# A nanobody against a META domain-containing protein

Our target is a META domain-containing protein from Hydrogenimonas: MLKMFLAGCVAILYFTGCAQQPKPVQHVVETVHIEGKRWQLMSFGNHAMVVPQNAWMLLHNERYEGFAGCNGLGGSYEKDGKTIHFAMDPHTMLACPDIKGENEFRKRLLEVDAYDFEDGMLVLKRNGEKSLLFMEFEK

Our starting binder is this nanobody: QVQLVESGGGLVQAGGSLRLSCAASGSISSDALMGWYRQAPGKQRELVAAINYYGNANYADSVKGRFTLSRDNAKNTVYLQMNSLKPEDTAVYYCNVISDRTYWGQGTQVTVSS

Structure prediction before any mutation:
Amino acid sequence: MLKMFLAGCVAILYFTGCAQQPKPVQHVVETVHIEGKRWQLMSFGNHAMVVPQNAWMLLHNERYEGFAGCNGLGGSYEKDGKTIHFAMDPHTMLACPDIKGENEFRKRLLEVDAYDFEDGMLVLKRNGEKSLLFMEFEK
Amino acid sequence: QVQLVESGGGLVQAGGSLRLSCAASGSISSDALMGWYRQAPGKQRELVAAINYYGNANYADSVKGRFTLSRDNAKNTVYLQMNSLKPEDTAVYYCNVISDRTYWGQGTQVTVSS
Repeated sequence: MLKMFLAGCVAILYFTGCAQQPKPVQHVVETVHIEGKRWQLMSFGNHAMVVPQNAWMLLHNERYEGFAGCNGLGGSYEKDGKTIHFAMDPHTMLACPDIKGENEFRKRLLEVDAYDFEDGMLVLKRNGEKSLLFMEFEK
Repeated sequence: QVQLVESGGGLVQAGGSLRLSCAASGSISSDALMGWYRQAPGKQRELVAAINYYGNANYADSVKGRFTLSRDNAKNTVYLQMNSLKPEDTAVYYCNVISDRTYWGQGTQVTVSS
């Protein structure tokens, strides 16, 4: 018997074990695409720190690029459903008035593990908590 | 607690203008995001525009070039200047503030007649 044995991970008195169901097919309901759009950082969620004035990113082909305020932003990302992880390329760190906000943006970007769309905004989350809130914009 | 007081809605002919205001009372953090959403009958509430503390504003595609959002940080007030109004702009307009949590105004009706 070659059926999946972990469906629902329910240990019932039935000794086939906890049958693991295949992950639900979720890609059919992905009607909003985060790639190919410019995302301006609007807020650090529930954190009492203002965002850098000129912070944004664009995601395309597992690469992202943008601006963290006064320094460039870029690297790679991996996305699987609503799970997302970012890695950052080496970059310059010019001194600028927004450097505290830039450092916070970079730190949070490397820590997020998921994204969602809430009230028309892209929300990057860490452990279920809002971390970075973006609104689409055109340059 | 934060309370939001919206004003400036009303009835206007297509092509006309309105200016919405939203004053936040109470204590809000300097990183608060302020914005406007709208909901037409039978539709989901949609984002119209949002503005951060530094005055960086972004707009939904349907209103770009016609609407302008500005913010007075000293008064914790945002203003939505709506120009070249169309019948499809008819909706209840809600102010919001995103800070420690999301706060919503009660809404103000905008009706654009053809």

We number each chain sequentially, without an antibody numbering scheme. Every structure and binding change here is a computational prediction, not an observation.

The site combines target strands carrying Met42, Met121, Leu133 and Met135 with neighboring loops, one running from Gly45 to Gln53. The nanobody meets it with all three CDRs and part of its framework. Each step makes one substitution in the running best.

## CDR1 and the start of CDR2

We begin with threonine in place of the binder's Leu33, which rests against the target's Met42, Ser43 and Met121. The predicted outcome for engagement of the target is a large loss. No reliable pose emerges, so we have no new contacts to inspect. A shorter, polar side chain probably serves two greasy methionines poorly.

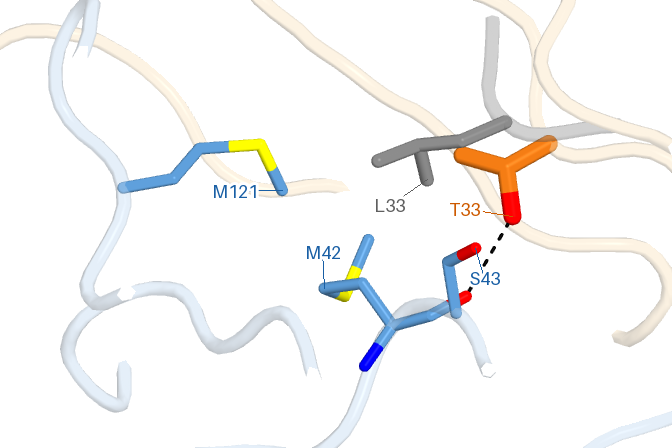
Threonine in place of Leu33, with the old side chain gray, the new one orange and the target's Met42, Ser43 and Met121 blue. These views use one predicted model apiece and draw its polar contacts as dashes; only those that persist from model to model count as bonds in the text.

Next comes methionine in place of the binder's Ile51, which only grazes the target's Met42. With the starting design still our baseline, this lowers predicted affinity. Methionine grazes the same residue, while the binder's Asp31 loses the target's Ala48 and its Leu47 loses the target's Gly120. The effect looks indirect, perhaps because isoleucine helps support CDR2.

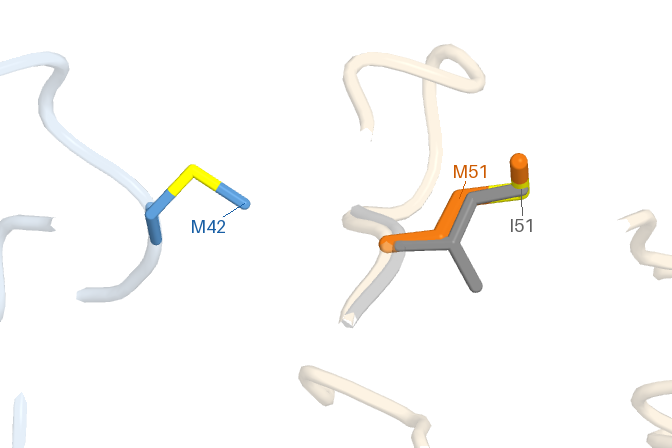
Methionine in place of Ile51 near the target's Met42, with the old binder laid onto the new pose.

Now take serine in place of the binder's Asp31, which lies against the target's Ala48, Met49 and Val50. Incorporating it is predicted to boost affinity, and this becomes the running best. Serine's backbone hydrogen-bonds to the target's Ser43, and the residue also bonds to the backbone of Gly45 and contacts Asn46 and His47. The binder's Leu33 gains the target's Leu133, and its Tyr54 gains Met49. A small, uncharged residue plausibly settles into this loop more easily than a carboxylate that lacks a positive partner.

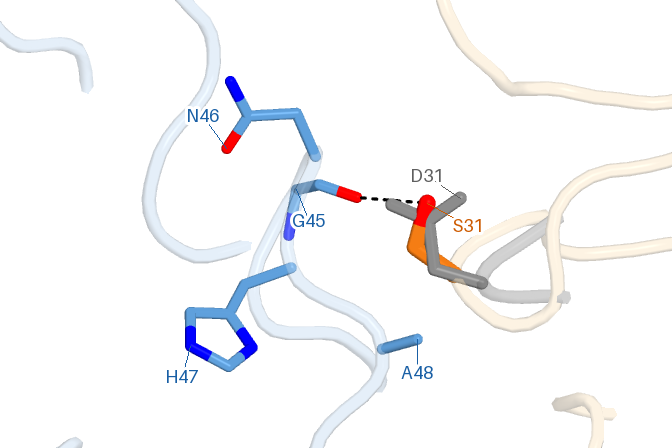
Serine in place of Asp31 beside the target's Gly45, Asn46, His47 and Ala48, with the old binder laid onto the new pose.

## The CDR3 side

Carrying Ser31 forward, we try tyrosine in place of the binder's Ser99, which just brushes the target's Lys130. The substitution is strongly unfavorable for predicted binding. The pose shifts and tyrosine lands on the target's Ala48. The binder's Thr102 gains a hydrogen bond to the target's Asn46, but Ser31 loses its bonds to Ser43 and Gly45. Accommodating the ring seems to displace CDR1.

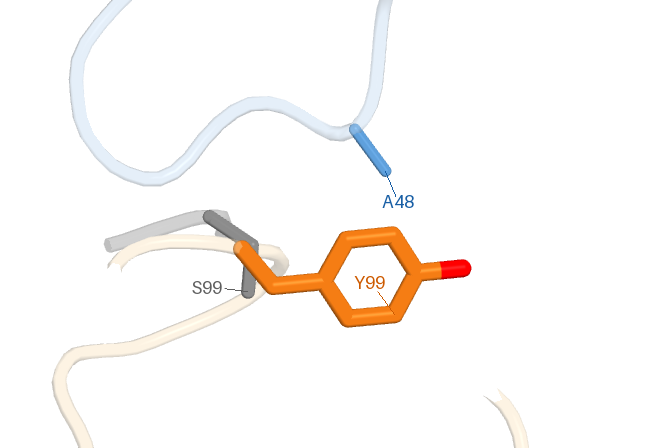
Tyrosine in place of Ser99 beside the target's Ala48, with the old binder laid onto the new pose.

What about glutamine in place of that same Ser99, at the fringe of the target's Lys130? Adding it to the binder should make predicted binding about the same, so we keep serine. Glutamine also just brushes Lys130. Apparently a flexible, neutral, polar side chain fits here without contributing anything.

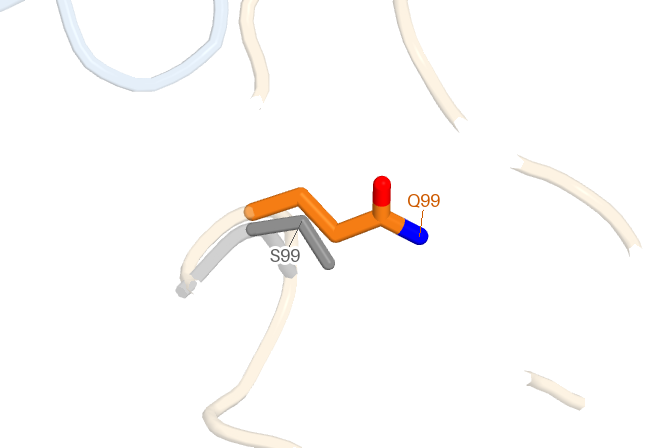
Glutamine in place of Ser99, with no target residue close enough to be drawn.

Next door, we put valine in place of the binder's Ile98, which lightly touches the target's Met121, Lys130 and Leu133. The computed outcome for engagement is a large loss. Valine sits against Leu133, while the binder's Ser31 trades its hydrogen bond to the target's Gly45 for one to the His47 backbone and loses its packing with Asn46 and His47. Isoleucine's extra carbon may help seat the binder, though such light contacts hardly explain the size of the effect.

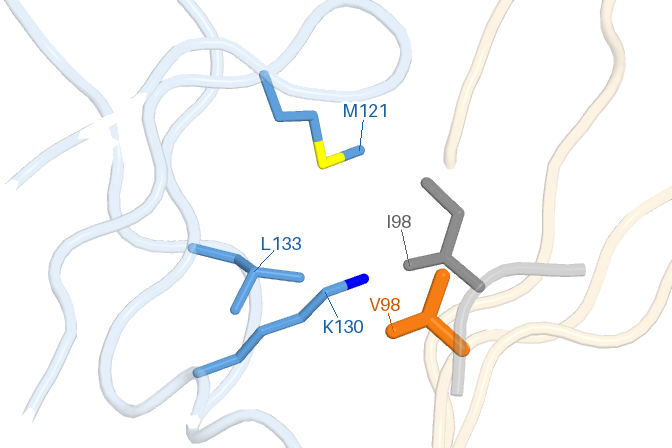
Valine in place of Ile98, with the target's Met121, Lys130 and Leu133.

## Around the target's strands

Consider aspartate in place of the binder's Asn58. This asparagine hydrogen-bonds to the target's Gln40 and the backbone of Glu136, and lies against Met42 and Met135. Measured against the running best, the substitution sharply lowers predicted affinity. The binder adopts a different pose, with aspartate contacting the target's Thr92 and Leu94 and bonding to the Met93 backbone. Aspartate keeps the shape but swaps a hydrogen-bond donor for a negative charge, probably a poor trade near the target's Glu136 and Glu138.

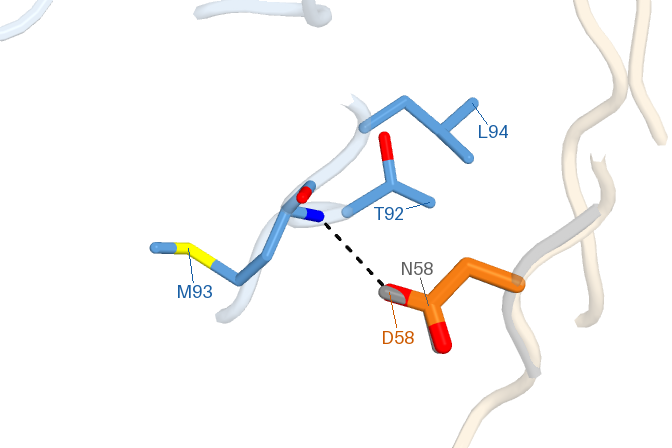
Aspartate in place of Asn58 beside the target's Thr92, Met93 and Leu94, with the old binder laid onto the new pose.

We return to the binder's Ser99, with its faint contact to the target's Lys130, and put arginine in its place. Incorporating arginine is expected to reduce affinity. It only skims the target's Asn46. The binder's Ile98 gains contact with the target's Leu133, but Leu33 loses that contact and Ser31 loses its bond to Gly45. Since glutamine is tolerated, length alone is an unlikely cause; greater bulk or positive charge near Lys130 may matter.

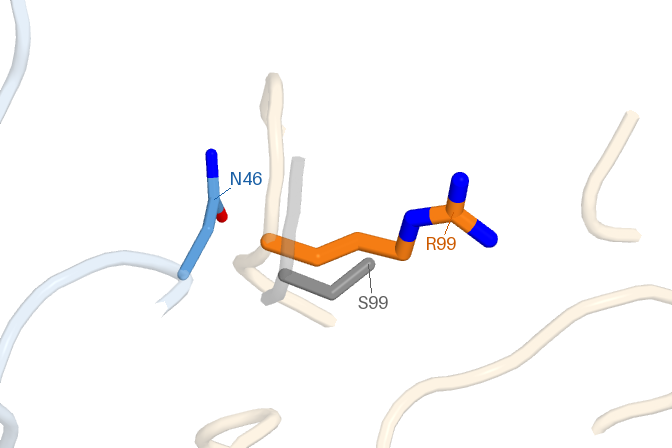
Arginine in place of Ser99, with the target's Asn46.

Now we try valine in place of the binder's Leu33, which by this point touches the target's Met42, Ser43, Met121 and Leu133. This is unfavorable for predicted binding. Valine retains only Met42, and the salt bridge between the binder's Arg45 and the target's Asp119 disappears. Valine and threonine are both short and branched, so leucine's reach seems important. Threonine's larger penalty suggests that polarity costs something further.

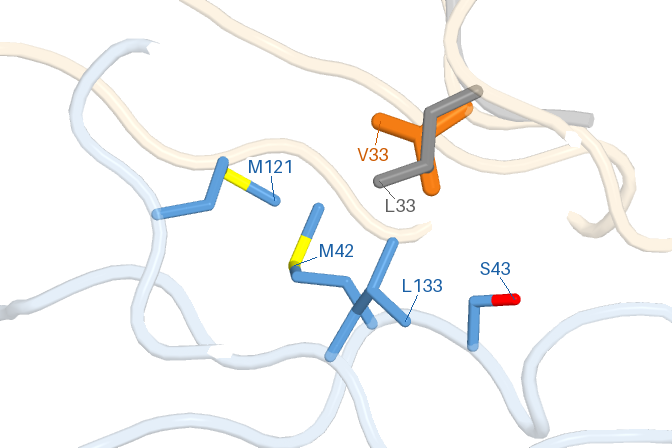
Valine in place of Leu33, with the target's Met42, Ser43, Met121 and Leu133.

## Along CDR2

The next step puts lysine in place of the binder's Tyr59, which makes only glancing contact with the target's Met135. Adding it should make modelled binding much weaker. The pose shifts, and lysine grazes the target's Met135 and Glu138 without forming a salt bridge. The binder's Asp61 moves away from the like-charged Glu138, but its Ser31 loses the bond to Gly45. The contacts explain little; the ring may support the nanobody's own structure.

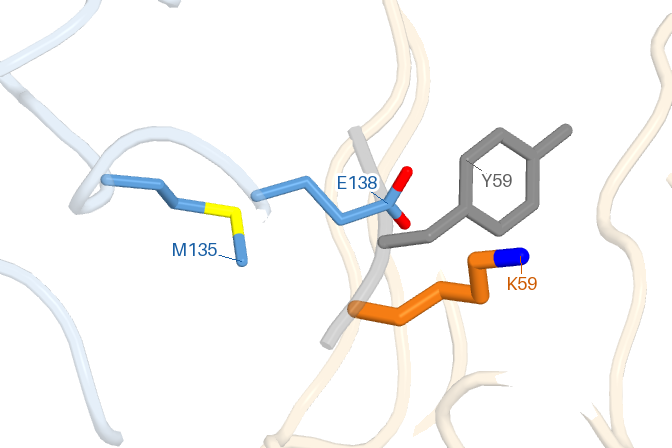
Lysine in place of Tyr59, with the target's Met135 and Glu138.

Then comes arginine in place of the binder's Ile51, that marginal neighbor of the target's Met42. The predicted outcome for engagement is a large loss. Arginine finds no lasting target contact, and the binder's Arg45 loses its salt bridge to the target's Asp119. This position usually points into a nanobody's core, which could explain why methionine is costly and a charged residue costlier still.

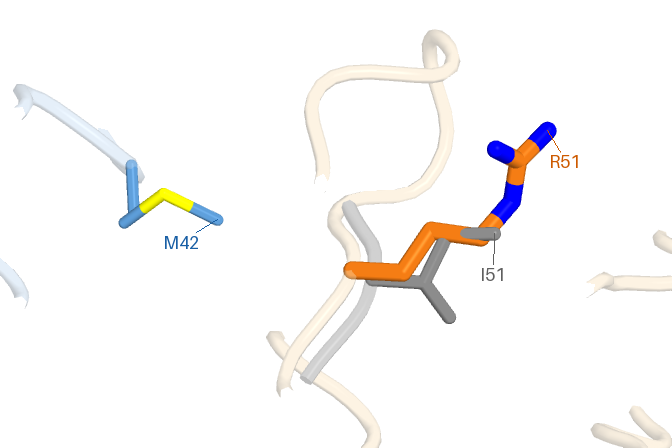
Arginine in place of Ile51, with the target's Met42.

Now consider valine in place of the binder's Asn58, the hydrogen-bonding partner of the target's Gln40 and Glu136. Relative to the running best, it greatly lowers computed affinity. Valine keeps only the contact with the target's Met135, and the binder's Ser31 loses its hold on Gly45, Asn46 and His47. Together with aspartate, this suggests that the position needs a neutral amide, which both donates and accepts hydrogen bonds.

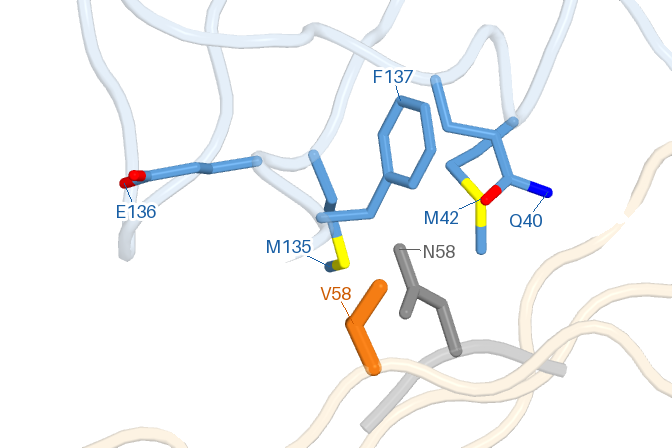
Valine in place of Asn58, with the target's Gln40, Met42, Met135, Glu136 and Phe137.

We move to glutamine in place of the binder's Asn56, which sits just within reach of the target's Met42 and Val51. Incorporating it is predicted to boost affinity greatly, and this becomes the running best. Glutamine hydrogen-bonds to the target's Val51 backbone, and the binder's Tyr54 gains contact with Ala48. One extra methylene probably lets the amide span the gap. The gain comes even though Ser31 loses its bonds to the target's Ser43 and Gly45, and Asn58 its bond to Glu136, so those bonds appear dispensable in this arrangement.

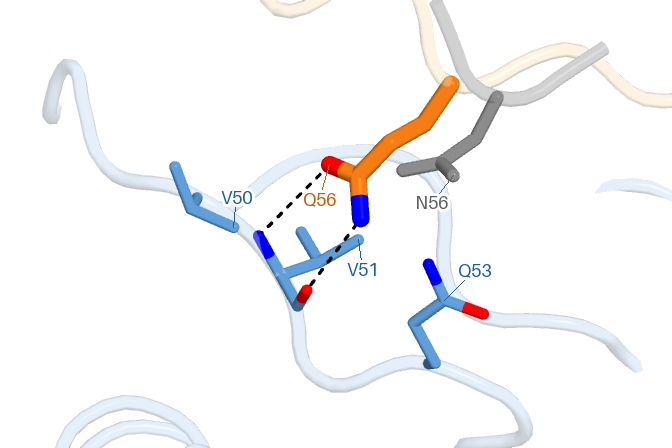
Glutamine in place of Asn56, with the target's Val50, Val51 and Gln53.

## Beside the target's Asn46

With Ser31 and Gln56 both carried forward, we try threonine in place of the binder's Ser31, now nestled against the target's Asn46, His47 and Ala48. This is strongly unfavorable for predicted binding. Threonine bonds to the His47 backbone and contacts Met49 and Val50, much where aspartate sat. The binder's Gln56 gains a bond to the target's Asn54, but Asn52 loses its bond to the Met42 backbone, Leu33 loses Leu133 and Tyr54 loses Ala48. One added methyl group may be too much for serine's niche.

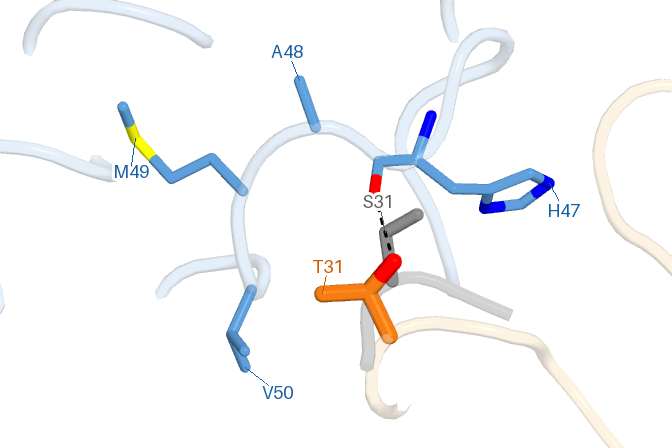
Threonine in place of Ser31 beside the target's His47, Ala48, Met49 and Val50, with the old binder laid onto the new pose.

Now take leucine in place of the binder's Ser99, whose backbone at this stage hydrogen-bonds to the target's Lys130. Adding leucine should make predicted binding weaker. That bond disappears, and leucine merely brushes the target's Asn46. The binder's Asn58 regains its bond to the target's Glu136 and Leu47 picks up Gly120, but Leu33 loses Leu133 and Tyr54 loses Ala48. A branched, greasy side chain seems ill suited to this polar edge.

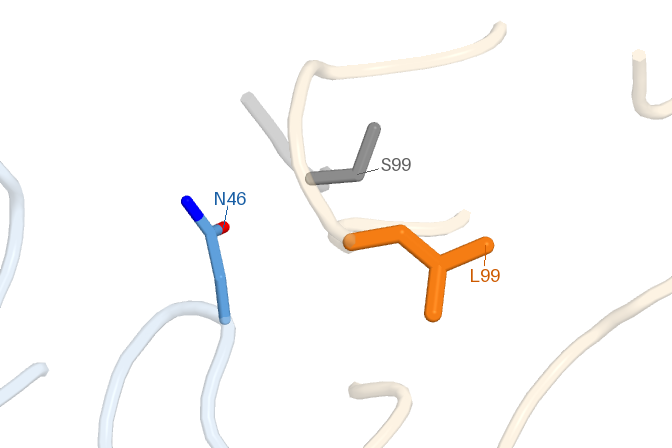
Leucine in place of Ser99, with the target's Asn46.

## What this target wants

The best design overall has serine in place of Asp31 and glutamine in place of Asn56: QVQLVESGGGLVQAGGSLRLSCAASGSISSSALMGWYRQAPGKQRELVAAINYYGQANYADSVKGRFTLSRDNAKNTVYLQMNSLKPEDTAVYYCNVISDRTYWGQGTQVTVSS

Its modelled interface is confident, and its predicted binding is far better than at the start.

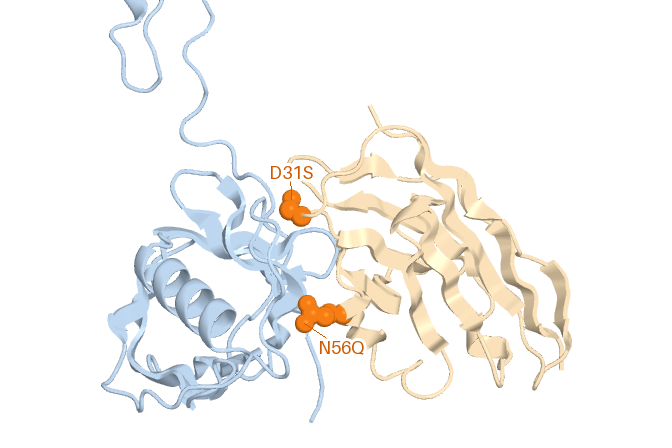
The whole final complex, with the target pale blue, the binder pale orange and the side chains that differ from the start as orange spheres.

The predictions favor a hydrophobic center with enough reach: the binder's Leu33 against the target's Met42, Met121 and Leu133, with Ile98 nearby. Around it they favor neutral polar residues of the right size: a small serine at 31 against the target's Asn46 to Ala48, glutamine at 56 reaching the Val51 backbone, and asparagine at 58 bonding to Gln40. The binder's Tyr37, Asn52 and Tyr54 also bond to target backbone, at Asp119, Met42 and Ala48 with Met49 respectively, though no step tests them.

The predictions argue against shortening the binder's 33 or 98, enlarging 31, or giving 58 an acidic or purely hydrophobic side chain. At 99 they accept serine or glutamine and disfavor tyrosine, arginine and leucine. They also favor keeping Ile51 and Tyr59, which hardly meet the target yet are costly to replace in every case tried.